Biochemist: The target is UPF0235 protein CF15_05690 from Thermoproteota: MEWKGVHAVEEAIRAHIAEGDGYVDIQLYVKPDSSFTGLRMEAGELVFYTEEPPVQGRANASLVRFFSRLFGVSRSMVDIVYGAGSRTKRIRIKGVTADQVLEKLIEALRESEKR

The starting minibinder is: SEEEEEEELFRSNPFQKQLTALAILRRRIRRWERRNGRPMSVAEKKAAFDRFEKRFKELYARGMTRRELERYFLQ

In silico complex, binder last:
Amino acid sequence: MEWKGVHAVEEAIRAHIAEGDGYVDIQLYVKPDSSFTGLRMEAGELVFYTEEPPVQGRANASLVRFFSRLFGVSRSMVDIVYGAGSRTKRIRIKGVTADQVLEKLIEALRESEKR
Amino acid sequence: SEEEEEEELFRSNPFQKQLTALAILRRRIRRWERRNGRPMSVAEKKAAFDRFEKRFKELYARGMTRRELERYFLQ
Repeated sequence: MEWKGVHAVEEAIRAHIAEGDGYVDIQLYVKPDSSFTGLRMEAGELVFYTEEPPVQGRANASLVRFFSRLFGVSRSMVDIVYGAGSRTKRIRIKGVTADQVLEKLIEALRESEKR
Repeated sequence: SEEEEEEELFRSNPFQKQLTALAILRRRIRRWERRNGRPMSVAEKKAAFDRFEKRFKELYARGMTRRELERYFLQ
């Protein structure tokens, strides 16, 4: 059993977060056509799974909806600022701090696979 | 059930154990800071991290569930 410590886990998550003036960016990878919608940490990558297919903006819409709900902000506060047509994406969340994002990402990463 | 699925994830995924530990520790630090009216210092955090990790690992190895560990440290 490999224990890296709570500090290493926090650093791994923070590595995907960048704070700007009034917003936080999150770097993530998207896996569409999944059996569930949720967030996982895989091999040091933050991975968003969605049940939606990767067509007609459906996977992107699922991503925006998920993070809007997670952070309690309107969808207009969540933008895909890079990688809209790619599996590797950077999203921007307005109206949150890096610590708020970290806390909510920790909670999302702890959740089981649910439908 | 949702609790059973979360316990399975907690036990089967090494990252999930450490993530639960991190979540618990962050809540303990926030509780301490509210009680004491100031942020923990760097030295205080390091000592708290080390003591917490040692105890968490001991209880985990003894078979305590995710919920039992949360109760132990956060109740």

Structural biologist: Every structure and outcome here is a computed prediction, with no experiment to confirm it.

Biochemist: Binder E70, in helix 4, forms a salt bridge with target R110. What does E70Q do to target engagement?

Structural biologist: It probably weakens it, so the starting design remains the baseline. Q70 only grazes R110, and binder T20 and A23 lose their packing there. Removing the charge pair likely loosens this patch.

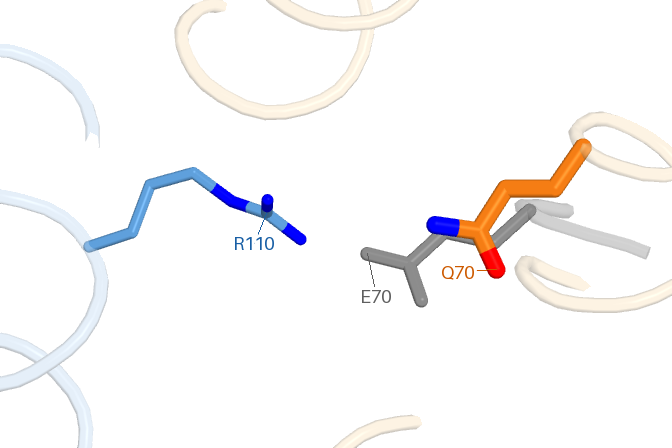
E70Q beside target R110, with the old side chain gray, the new one orange and the target blue. The close-ups each come from a single predicted structure, whose polar contacts are dashed; the text follows the consensus of the predictions, so the two can differ.

Biochemist: Binder Q18, in helix 2, hydrogen-bonds to the backbone of target E2, K4 and G5 and rests against W3, K4 and V9. Does Q18L bind better?

Structural biologist: Yes, predicted binding goes up, and this becomes the baseline. Leucine gives up the hydrogen bonds and nestles against target W3, G5 and V9, a nonpolar patch that seems to prefer a hydrophobic partner.

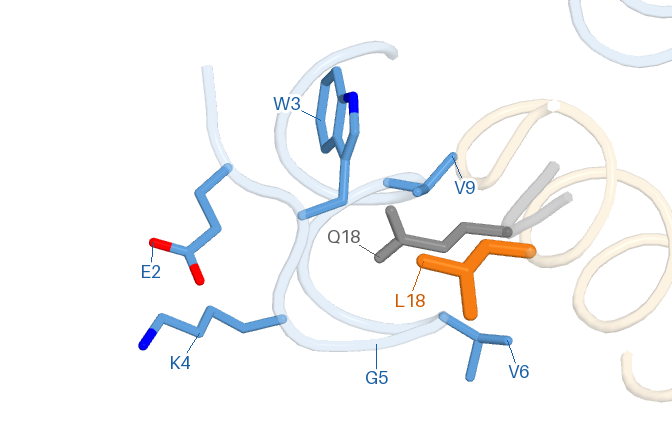
Q18L among target E2, W3, K4, G5, V6 and V9.

Biochemist: Binder F49, in helix 3, leans on target H7. Tell me plainly whether F49A helps or harms binding.

Structural biologist: It helps in the prediction, so the swap is kept. Alanine hardly reaches H7, while binder R26 gains a salt bridge to target E103. Removing the ring may let the helices settle differently, though the contacts give no clear explanation.

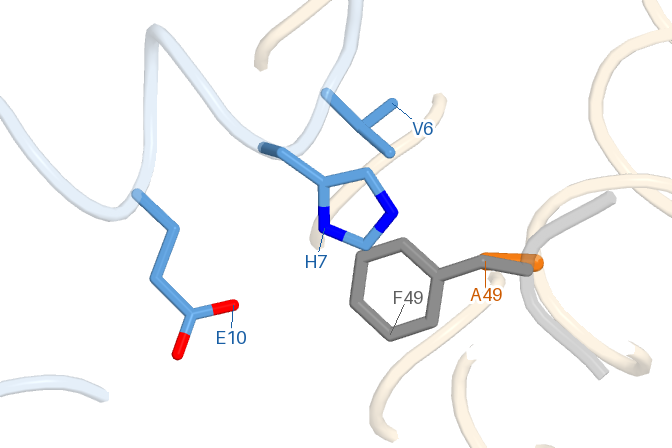
F49A near target V6, H7 and E10.

Biochemist: Binder Q16, in helix 2, hydrogen-bonds to the backbone of target L109. Does Q16F enhance affinity over the baseline?

Structural biologist: Yes, predicted affinity is enhanced, and the baseline takes this swap too. The ring lies against target R110, E113 and K114, probably covering their aliphatic stems. Binder E6 gains salt bridges to R110 and K114, while binder E70 loses its bridge.

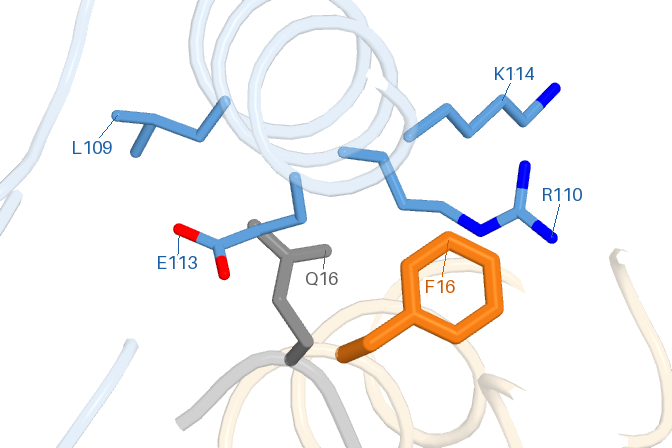
Q16F with target L109, R110, E113 and K114.

Biochemist: Binder E53, in helix 3, touches target V6 and hydrogen-bonds to its backbone. What do you expect from E53D?

Structural biologist: Probably no change in engagement, so the baseline stands. Aspartate packs against target G5 instead but keeps the hydrogen bond, which may be why shortening is tolerated.

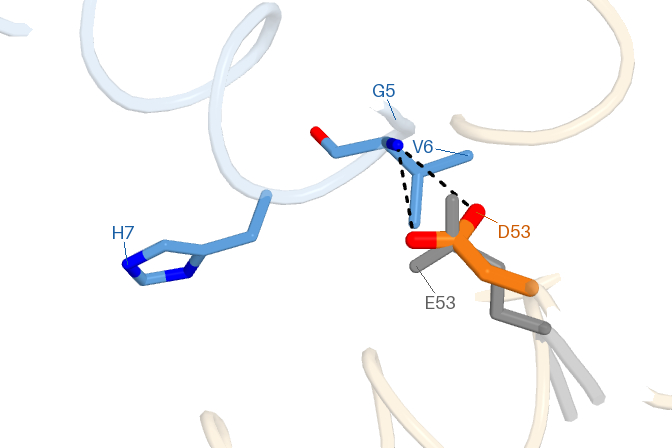
E53D beside target G5, V6 and H7.

Biochemist: Binder N13, in a loop, hydrogen-bonds to target E113. Does N13D improve binding?

Structural biologist: No, it is predicted to bind far worse, and N13 stays. The hydrogen bond gives way to two neighboring negative charges, which likely repel each other.

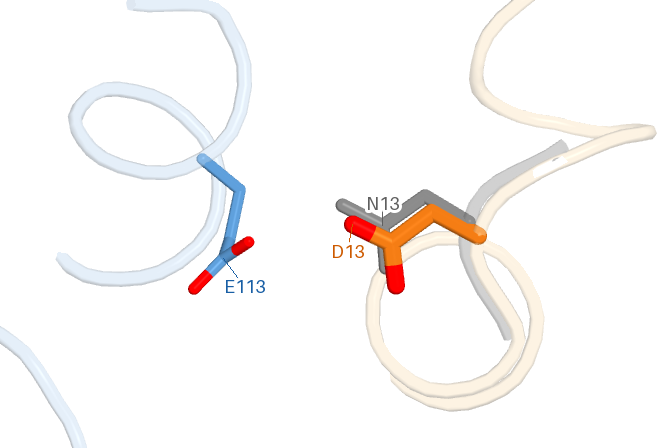
N13D next to target E113.

Biochemist: Binder K45, in helix 3, just brushes target D99. Does K45R help or harm?

Structural biologist: Neither, really, as modelled, so we keep lysine. Arginine comes near target R14, another positive charge, and apparently finds no useful partner.

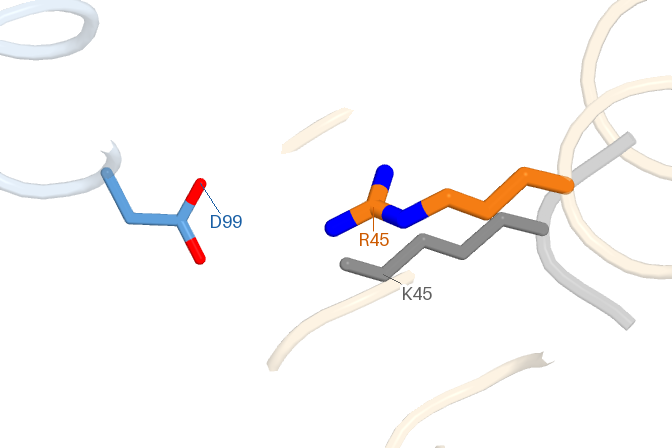
K45R near target D99.

Biochemist: Binder R26, in helix 2, bridges to target D99 and E103, packs against L102 and E103, and sits near R14. Does R26D enhance affinity?

Structural biologist: No, computed affinity is comparable, and the baseline holds. Aspartate scarcely reaches target L102 and E103, while binder R30 switches its salt bridge from E103 to D99. That shift may soften the loss, or these bridges may contribute little.

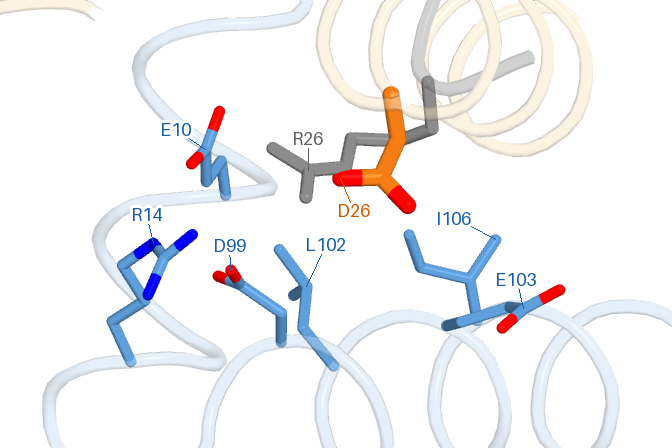
R26D among target E10, R14, D99, L102, E103 and I106.

Biochemist: Binder L22, in helix 2, sits against target V6, V9, E10 and I106. Predict the consequence of L22N.

Structural biologist: Probably much weaker engagement, so the candidate is dropped. Asparagine hydrogen-bonds to the backbone of V6 but loses the packing. Placing an amide in this largely nonpolar site is likely costly.

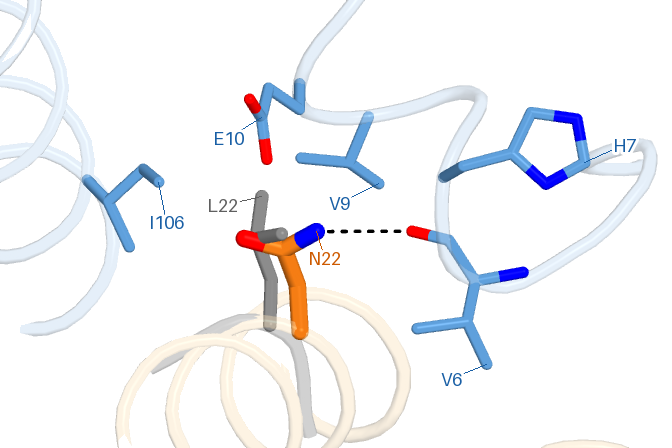
L22N with target V6, H7, V9, E10 and I106.

Biochemist: Binder R30, in helix 2, packs against target E103 and forms a salt bridge with it. Does R30H bind better?

Structural biologist: No, predicted binding stays about the same, and arginine remains. Histidine hydrogen-bonds to target D99, perhaps trading one modest polar contact for another.

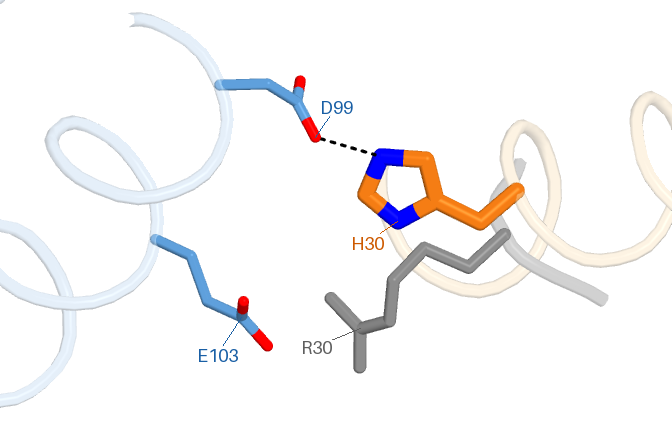
R30H beside target D99 and E103.

Biochemist: Does R30K, at that same contact with target E103, help or harm?

Structural biologist: Neither, by the prediction, so the baseline is unchanged. Lysine keeps the salt bridge, though binder R26 loses its own to E103. This acidic patch seems to accept several polar arrangements.

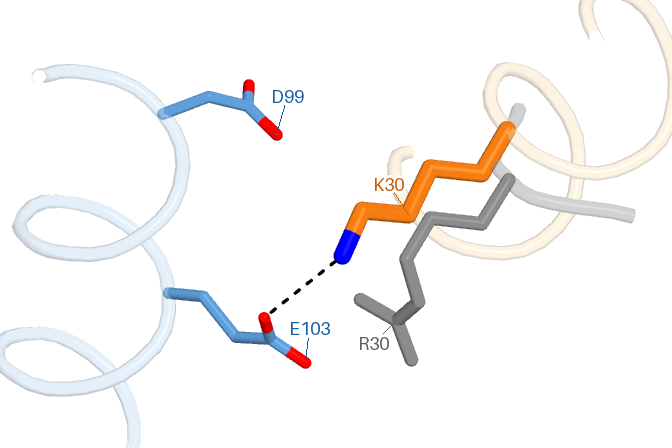
R30K beside target D99 and E103.

Biochemist: Back to binder L22, against target V6, V9, E10 and I106. Does L22V show enhanced affinity?

Structural biologist: No, modelled affinity is diminished, and leucine stays. Valine keeps V6 and V9 but misses E10 and I106. Its branching next to the backbone may suit both this site and the helix poorly.

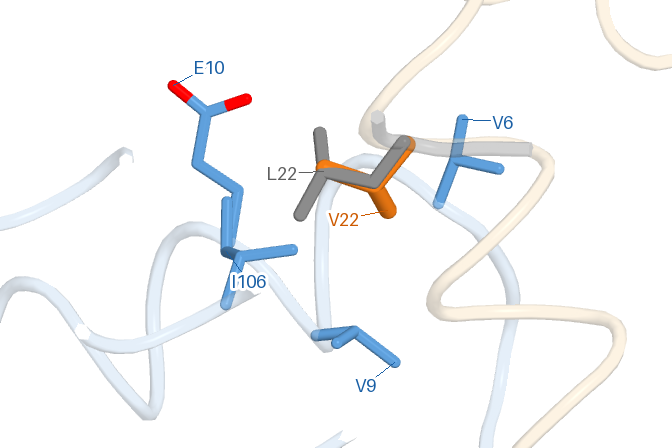
L22V among target V6, V9, E10 and I106.

Biochemist: Binder L18 rests on target W3, G5 and V9. What does L18S mean for engagement?

Structural biologist: Probably far weaker engagement, so it is set aside. The candidate cannot be placed reliably on the target, leaving its contacts unknown. Small, polar serine presumably covers this patch poorly.

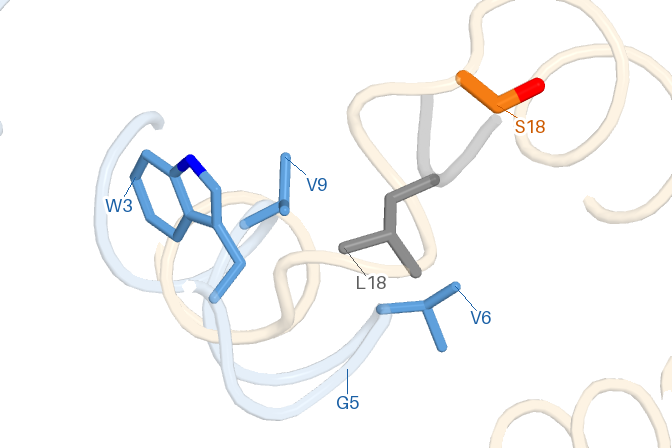
L18S, laid onto the earlier design's pose, with target W3, G5, V6 and V9.

Biochemist: On that same patch, does L18V make the binder bind better?

Structural biologist: No, computed binding stays about the same, so L18 remains. Valine touches target W3, G5, V6 and V9, suggesting that a smaller hydrophobic side chain suffices here.

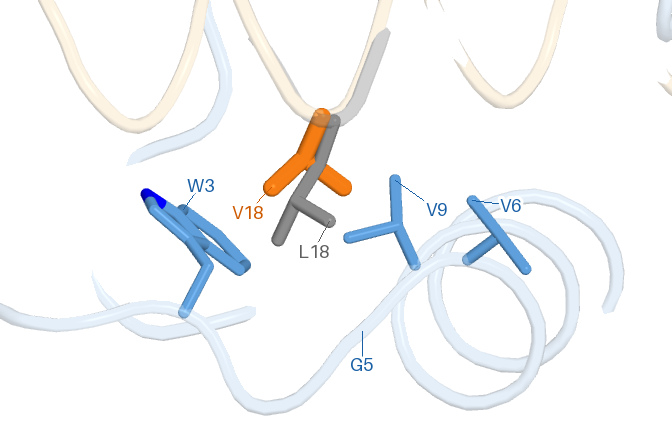
L18V with target W3, G5, V6 and V9.

Biochemist: L22A trims the binder leucine lying against target V6, V9, E10 and I106. Plainly, does it help or harm?

Structural biologist: Neither, really, in the prediction, and the baseline stands. Alanine keeps only I106, while binder K45 gains a salt bridge to target D99. Lost bulk alone therefore cannot explain the valine and asparagine results. Leucine and alanine both touch I106 and favor helices, and either property may matter.

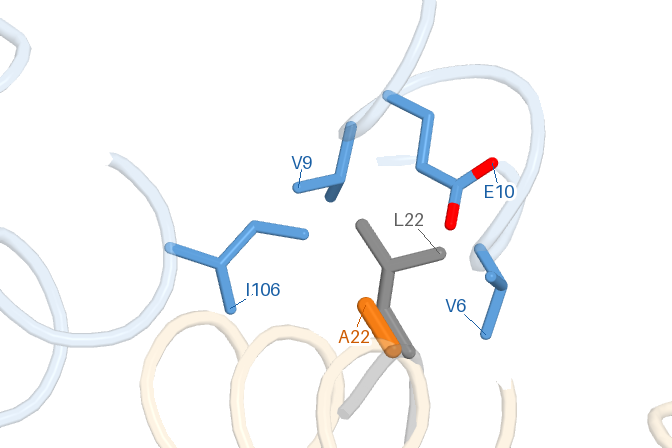
L22A among target V6, V9, E10 and I106.

Biochemist: Binder E6, in helix 1, forms salt bridges with target R110 and K114 and lies along K114. Does E6Y enhance affinity?

Structural biologist: No, expected affinity is diminished, so glutamate stays. Tyrosine still touches K114, but both bridges go, and binder F16 loses contact with that lysine. The negative charge is probably what suits this spot.

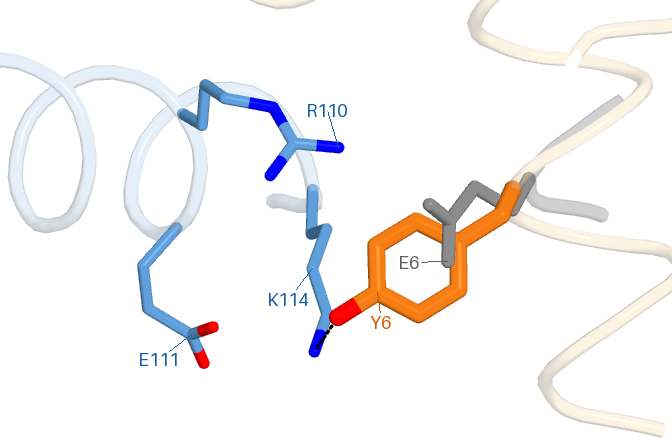
E6Y near target R110, E111 and K114.

Biochemist: Binder E53 still touches target V6 and hydrogen-bonds to its backbone. What is your prediction for E53Q?

Structural biologist: Probably no change in engagement, and the swap is not kept. Neutral glutamine preserves the hydrogen bond, so the charge appears dispensable.

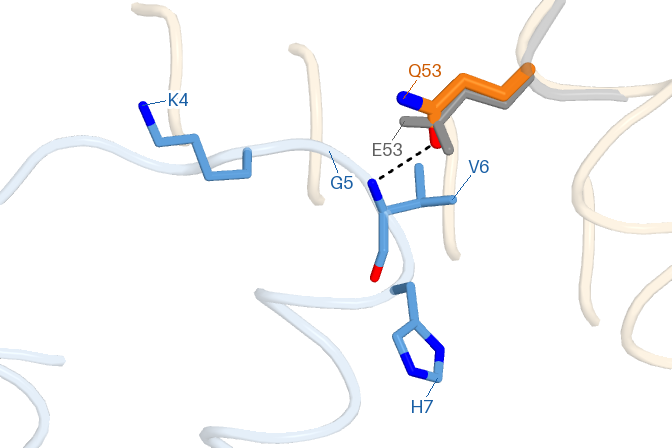
E53Q beside target K4, G5, V6 and H7.

Biochemist: Which design comes out best overall?

Structural biologist: Q16F+Q18L+F49A, which has a confidently modelled interface and is predicted to bind far better than the start: SEEEEEEELFRSNPFFKLLTALAILRRRIRRWERRNGRPMSVAEKKAAADRFEKRFKELYARGMTRRELERYFLQ

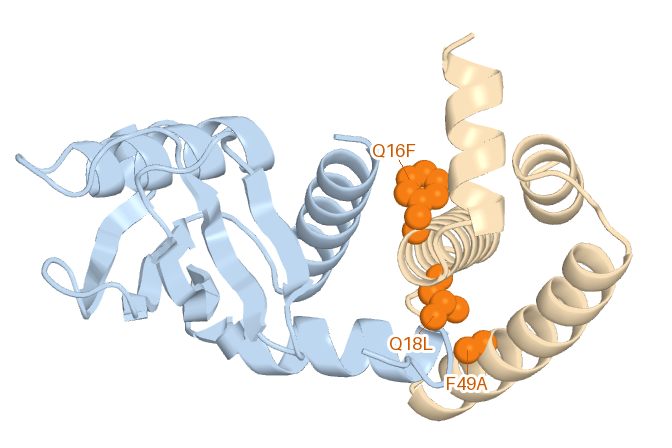
The whole final complex, with the target pale blue, the binder pale orange and the side chains of Q16F+Q18L+F49A as orange spheres.

Biochemist: So what does this target want from a binder?

Structural biologist: The predictions favor a hydrophobic face on binder helix 2. Position 18 does best with leucine or valine against target W3, G5 and V9, and position 22 with leucine or alanine against target I106. Phenylalanine at 16 covers target R110, E113 and K114. Binder F15 and L19 add packing, though no swap tests them, and alanine is preferred to phenylalanine at 49.

Around that face, the predictions favor an acidic binder residue at 6, facing target R110 and K114, and a neutral hydrogen-bond donor at 13, facing target E113. Binder positions 26, 30, 45 and 53 tolerate the polar swaps tried, with every version of 53 keeping its hydrogen bond to target V6.

They argue most strongly against serine at binder position 18, asparagine at 22 and a negative charge at 13. Valine at 22 and tyrosine at 6 are also disfavored, as is neutralizing binder E70, at least in the starting design.